# Shaping a nanobody against a bacterial DUF86 domain-containing protein

The target is a bacterial DUF86 domain-containing protein, possibly a single domain of it: MIVLERLQRLETTVRELQRFAQTYSLADVRQNTHLEWALRYGFLEAIQMVIDISCQIVSRHNLGIPSTYAECIDLLHCAGYVDHHLANTLCGIVGLRNILVPEYVSVDLEQLYELLHRISDFQQFAEQIKNQG

The binder is a nanobody (VHH) that starts from this sequence: EVQLVESGGGLVQPGGSLTLSCAASGFTISDNDMAWYRQAPGKKRELVAGVYLRWLFAYMDSVKGRFTISRDNAKNSVYLQMNSLRAEDTAVYYCAALRTYPDGQDYWGQGTLVTVSS

The site is largely helical, taking in target Asp74, the stretch from Asn88 to Ile99, and Gln111 to Leu115, along with a loop and strand from Tyr104 to Val107. The nanobody's framework meets target Tyr104, its CDR2 loop covers the hydrophobic Leu96, Ile99, Val107 and Leu115, and its CDR3 loop reaches Asp74.

Residues are numbered sequentially along each chain, not by an antibody scheme. Every structure and binding outcome here is computed, and none comes from a measurement. Each step makes one swap in the template, the best design so far.

## 1. Y59L

What happens when leucine replaces Tyr59 in the binder's CDR2? Y59L is predicted to weaken binding. Tyr59 shares a backbone-to-backbone hydrogen bond with target Ser106, whereas the variant cannot be placed reliably on the target. Leucine has the same backbone, so the ring may help hold this segment in position. The template stays.

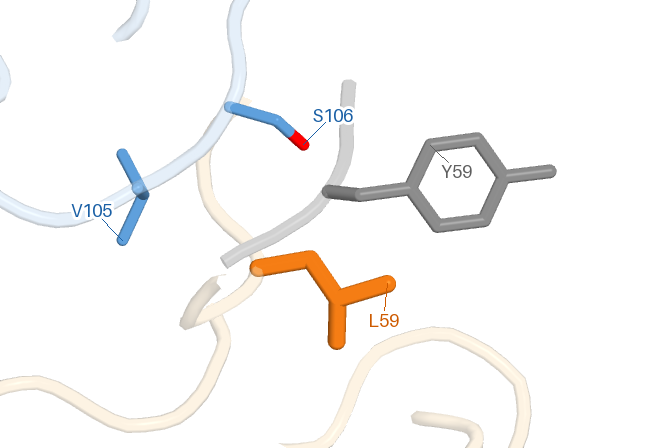
Y59L beside target Val105 and Ser106, with the old side chain in gray, the new one in orange and target residues in blue. The close-ups each come from a single predicted structure, whose polar contacts are dashed; the text follows the consensus of the predictions, so the two can differ.

## 2. D33S

How does a small, neutral serine fare in place of Asp33 in CDR1? Predicted binding is weaker with D33S. Asp33 only grazes target Gly92, yet the variant has no dependable binding geometry. So slight a contact does not explain the loss, and Asp33 is retained.

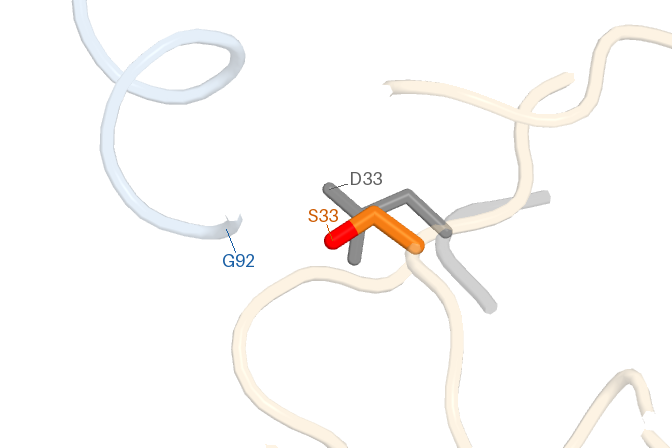
D33S near target Gly92.

## 3. Y52N

Suppose Tyr52 in CDR2 becomes asparagine: what follows? Y52N is predicted to diminish binding. The tyrosine ring lies against target Leu96 and Ile99, and without it the nanobody's placement is uncertain. A short polar amide probably covers these hydrophobic side chains poorly, and the template keeps its tyrosine.

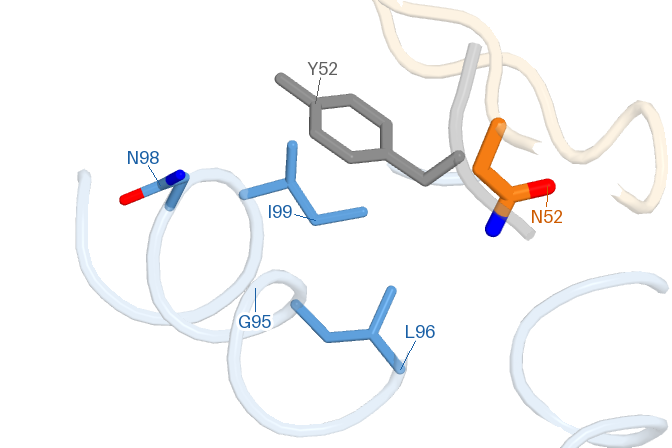
Y52N, laid onto the template's pose, with target Gly95, Leu96, Asn98 and Ile99.

## 4. D33E

What if binder Asp33 keeps its charge but grows by one carbon? D33E is predicted to weaken binding and is set aside. The glancing contact with target Gly92 gives way to a complex too uncertain to interpret. Since serine and glutamate both fall short, aspartate's particular length and charge may support the binder's local shape.

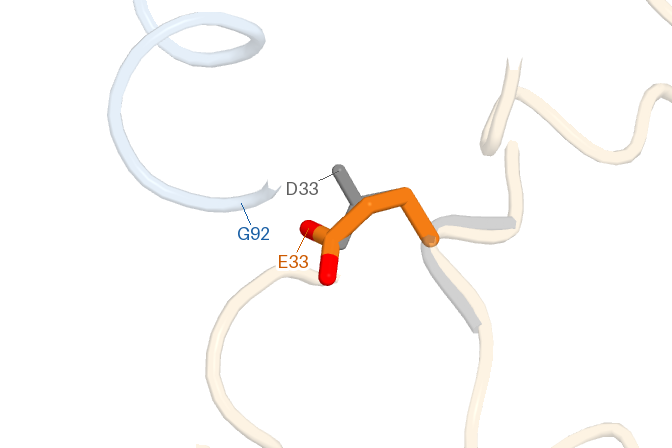
D33E, superimposed on the template's pose, near target Gly92.

## 5. W55Y

What comes of exchanging one aromatic residue for another at Trp55 in CDR2? With W55Y, predicted binding is weaker. Trp55 rests against target Gln111, Glu114 and Leu115, and its backbone hydrogen-bonds to Gln111. The variant settles into no trustworthy arrangement, perhaps because tyrosine's smaller, hydroxyl-tipped ring fits this helix less well. Trp55 stays.

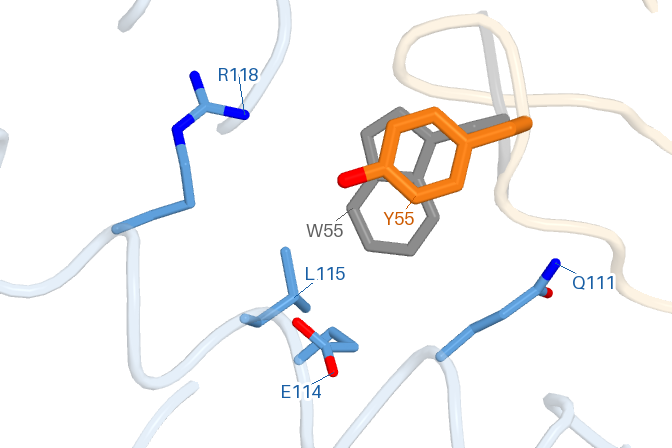
W55Y facing target Gln111, Glu114, Leu115 and Arg118.

## 6. L53N

Asparagine is close to leucine in size, so how does it serve at Leu53 in CDR2? L53N is predicted to diminish binding. Leu53 touches target Gly92 and Leu96, while the variant's contacts cannot be assigned with confidence. That nonpolar surface probably offers an amide little in return for the water it must shed. The template is unchanged.

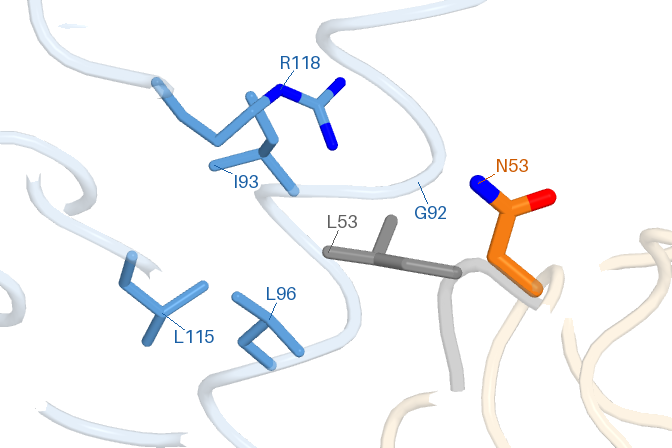
L53N, laid onto the template's pose, with target Gly92, Ile93, Leu96, Leu115 and Arg118.

## 7. W55D

What does a negative charge do at binder position 55? Predicted binding is weaker for W55D, which is dropped. No reliable interface emerges to replace tryptophan's contacts with target Gln111, Glu114 and Leu115. Aspartate offers little nonpolar surface to Leu115 and may also be repelled by Glu114.

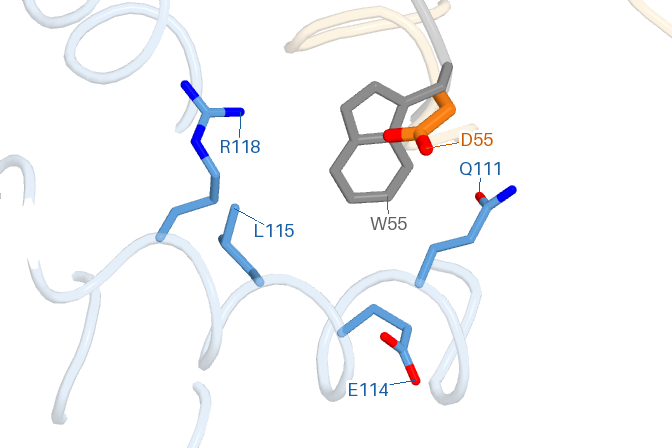
W55D facing target Gln111, Glu114, Leu115 and Arg118.

## 8. D31T

Does it matter if Asp31 in CDR1 becomes threonine? D31T is predicted to boost binding, and this variant becomes the template. Neither residue makes steady contact with the target. Elsewhere, binder Arg99 comes to rest on target Ala70, while binder Phe57 stops leaning on target Gln111. The effect may arise indirectly through loop shape or charge, but the contacts do not settle it.

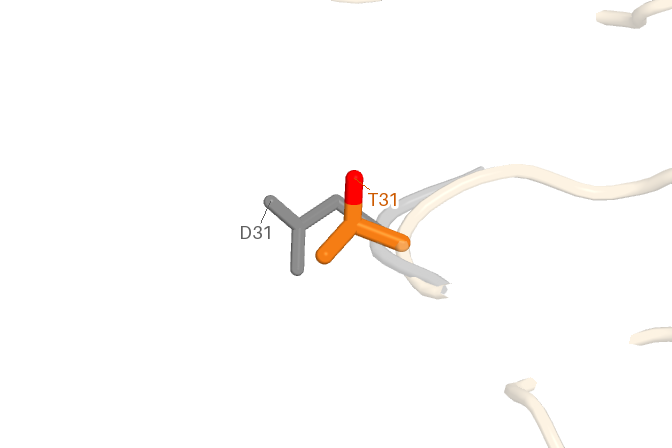
D31T, with no target residue close enough to be drawn.

## 9. D103P

How does the design respond to proline in place of Asp103 in CDR3? Predicted binding is much stronger, and D103P joins D31T in the template. The aspartate has no steady partner, whereas proline nestles against target Ala70, Glu71 and Asp74.

The surrounding contacts shift too. Binder Thr100 meets target Gly92, and binder Tyr101 regains the hydrogen bond and packing with target Asp74 seen in the starting design. Binder Arg99 gives up a salt bridge to Asp74 and its contacts with Ala70 and Cys91. Removing a negative charge near two acidic target residues plausibly helps, and proline's ring may also stiffen the loop in a suitable shape.

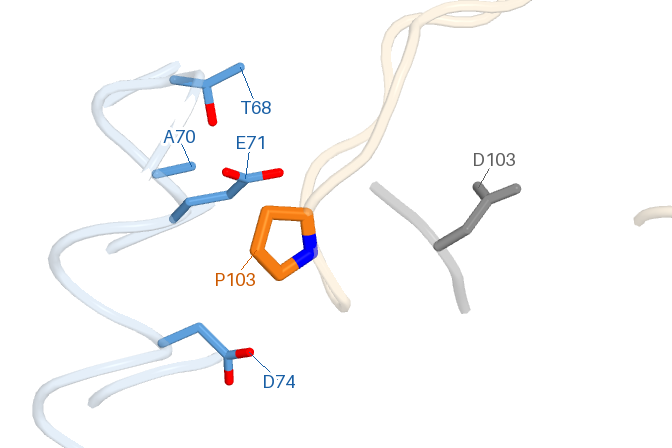
D103P, with the old binder laid onto the new pose, beside target Thr68, Ala70, Glu71 and Asp74.

## 10. P103V

What happens with valine, another small nonpolar residue, at binder position 103? P103V is predicted to weaken binding, so proline stays. Valine touches the same target Ala70, Glu71 and Asp74, and binder Thr100 adds a contact with target Cys91. However, binder Tyr101 loses its hydrogen bond and packing with Asp74. This suggests that proline helps position its neighbors as well as filling space.

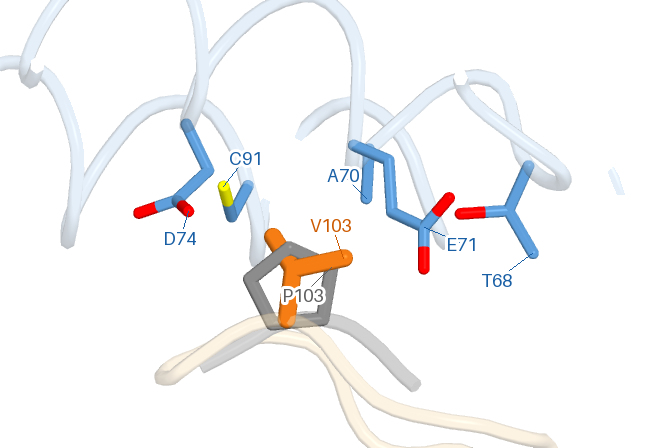
P103V beside target Thr68, Ala70, Glu71, Asp74 and Cys91.

## 11. W55Y

How does tyrosine at position 55 fare in a template carrying D31T+D103P? W55Y is again predicted to diminish binding and is not kept. The backbone hydrogen bond and packing with target Gln111 survive, but the contacts with Glu114 and Leu115 go. Binder Phe57 gains a backbone-to-backbone hydrogen bond with target Asp108, which apparently does not offset a poorer fit of the ring.

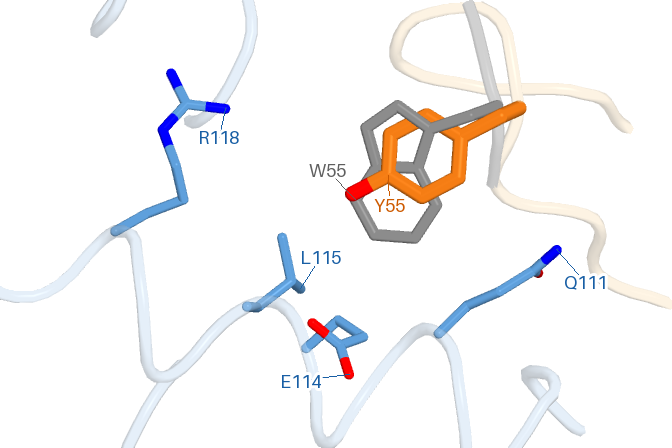
W55Y in the current template, near target Gln111, Glu114, Leu115 and Arg118.

## 12. L98R

What follows when a long, positively charged arginine replaces Leu98 in CDR3? L98R is predicted to strengthen binding and enters the template. The leucine only brushes target Asn98. Arginine hydrogen-bonds to the backbone of target Cys91 and lies over Gly95, where the lack of a side chain leaves room to approach the helix.

Its reach and its hydrogen-bond donors probably both count. Farther away, binder Leu47 gains contact with target Ile99, and binder Leu56 with target Leu96.

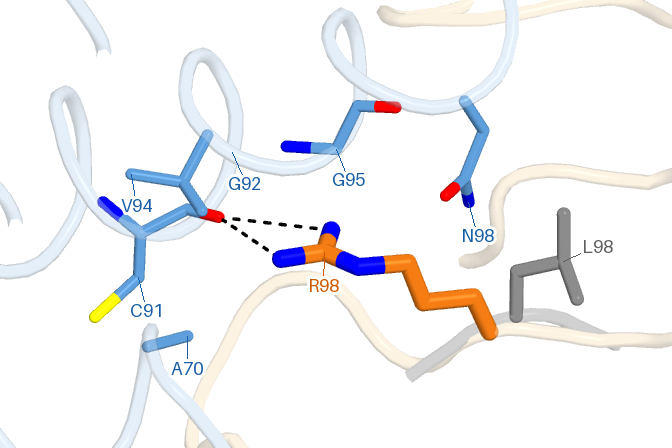
L98R among target residues including Cys91, Gly95 and Asn98.

## 13. F57Y

What does adding a hydroxyl to Phe57 in CDR2 do? Predicted binding is about the same with F57Y, and the template keeps phenylalanine. Both residues hydrogen-bond to target Gln111 through their backbone, and the hydroxyl finds no partner on the target, which may be why it matters so little.

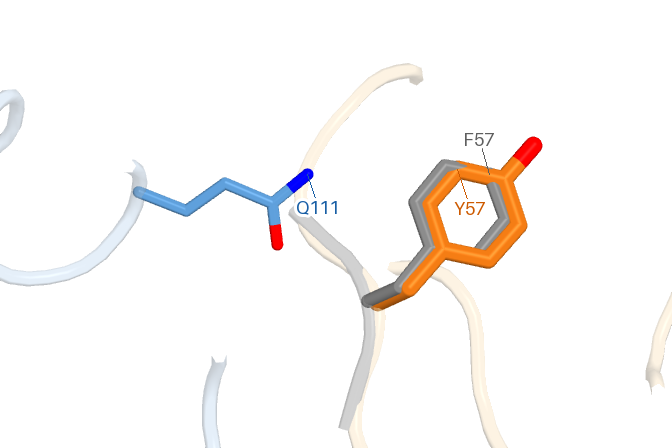
F57Y next to target Gln111.

## 14. W55M

How does a flexible methionine compare with binder Trp55? W55M leaves predicted binding essentially unchanged, so tryptophan remains. Methionine touches target Gln111 but not Glu114 or Leu115. The backbone hydrogen bonds from binder positions 55 and 57 to Gln111 disappear, as does binder Leu47's contact with target Ile99.

In exchange, binder Tyr52, Leu56 and Ala58 gain contacts with target Gly95, Gln111 and Val107, respectively. A pliable nonpolar chain may let CDR2 resettle in a way that tyrosine and aspartate do not.

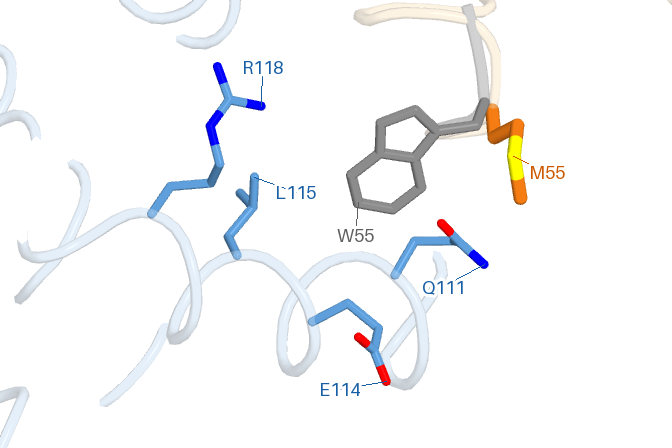
W55M facing target Gln111, Glu114, Leu115 and Arg118.

## 15. Y101W

What is the effect of a larger ring system at Tyr101 in CDR3? Predicted binding holds about level with Y101W, which is not carried forward. Both rings lie against target Asp74, His84, Ala87, Asn88 and Cys91. Tyrosine hydrogen-bonds to Asp74 and tryptophan to His84, in what looks like an even trade.

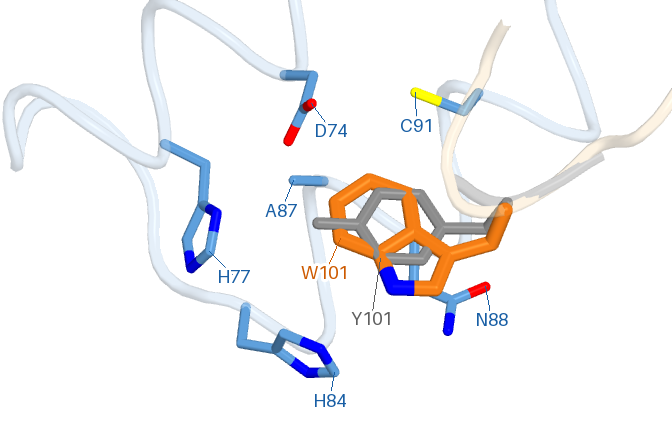
Y101W among target Asp74, His77, His84, Ala87, Asn88 and Cys91.

## 16. T100N

And if Thr100 in CDR3 becomes asparagine? T100N is predicted to leave binding much as it is, and threonine stays. Packing against target Gly92 is replaced by a backbone-to-backbone hydrogen bond with that residue, while binder Tyr52 loses touch with target Asn98. The gain and losses seem to balance.

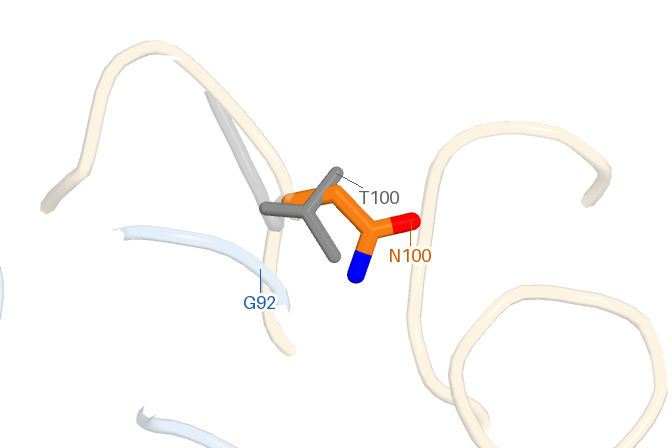
T100N beside target Gly92.

## 17. R98G

What happens when glycine, the most flexible residue, replaces binder Arg98? R98G is predicted to weaken binding, so arginine is retained. The hydrogen bond to target Cys91 and the contact with Gly95 vanish, and binder Leu56 parts from target Leu96. Glycine makes no steady contact of its own, supporting the idea that this position benefits from reach.

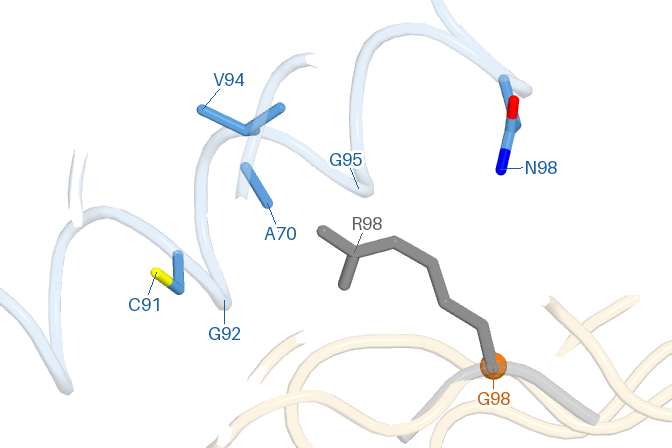
R98G among target residues including Cys91, Gly95 and Asn98.

## The best design and what the target favors

The best design in the series carries D31T+L98R+D103P: EVQLVESGGGLVQPGGSLTLSCAASGFTISTNDMAWYRQAPGKKRELVAGVYLRWLFAYMDSVKGRFTISRDNAKNSVYLQMNSLRAEDTAVYYCAARRTYPPGQDYWGQGTLVTVSS

Its predicted binding is much stronger than that of the starting design, and its interface is modelled with confidence.

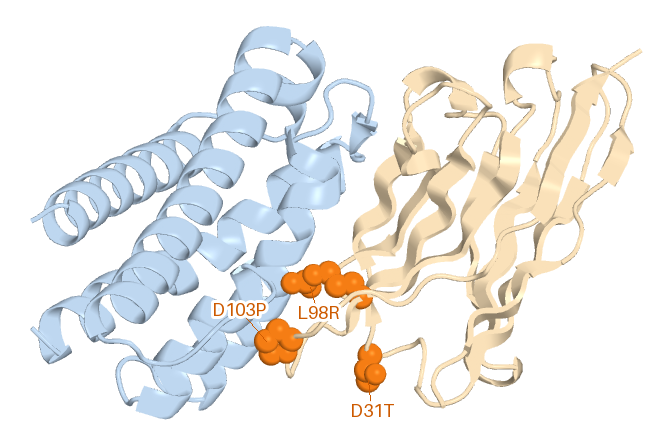
The whole final complex, with the target in pale blue, the binder in pale orange and the side chains that differ from the start as orange spheres.

In CDR2, the predictions favor aromatic or nonpolar side chains over target Leu96, Ile99 and Leu115, supplied by binder Tyr52, Leu53, Trp55 and Leu56. Methionine serves about equally well at 55, as does tyrosine at 57. Binder Tyr59 and Asp61 make backbone hydrogen bonds with target Ser106 and Tyr104, respectively, and framework Glu46, Leu47 and Met60 also engage Tyr104, although no step tests the framework.

In CDR3, they favor a long hydrogen-bond donor, Arg98, reaching the backbone of target Cys91, a large aromatic at 101, and proline at 103 beside the target's acidic Glu71 and Asp74. Position 100 accepts threonine or asparagine. In CDR1 they favor Thr31 and Asp33, for reasons the contacts leave open.

By the same predictions, a binder should avoid asparagine at 52 or 53, aspartate or tyrosine at 55, leucine at 59, and serine or glutamate at 33. It should also avoid leucine or glycine at 98, and valine or a negatively charged aspartate at 103.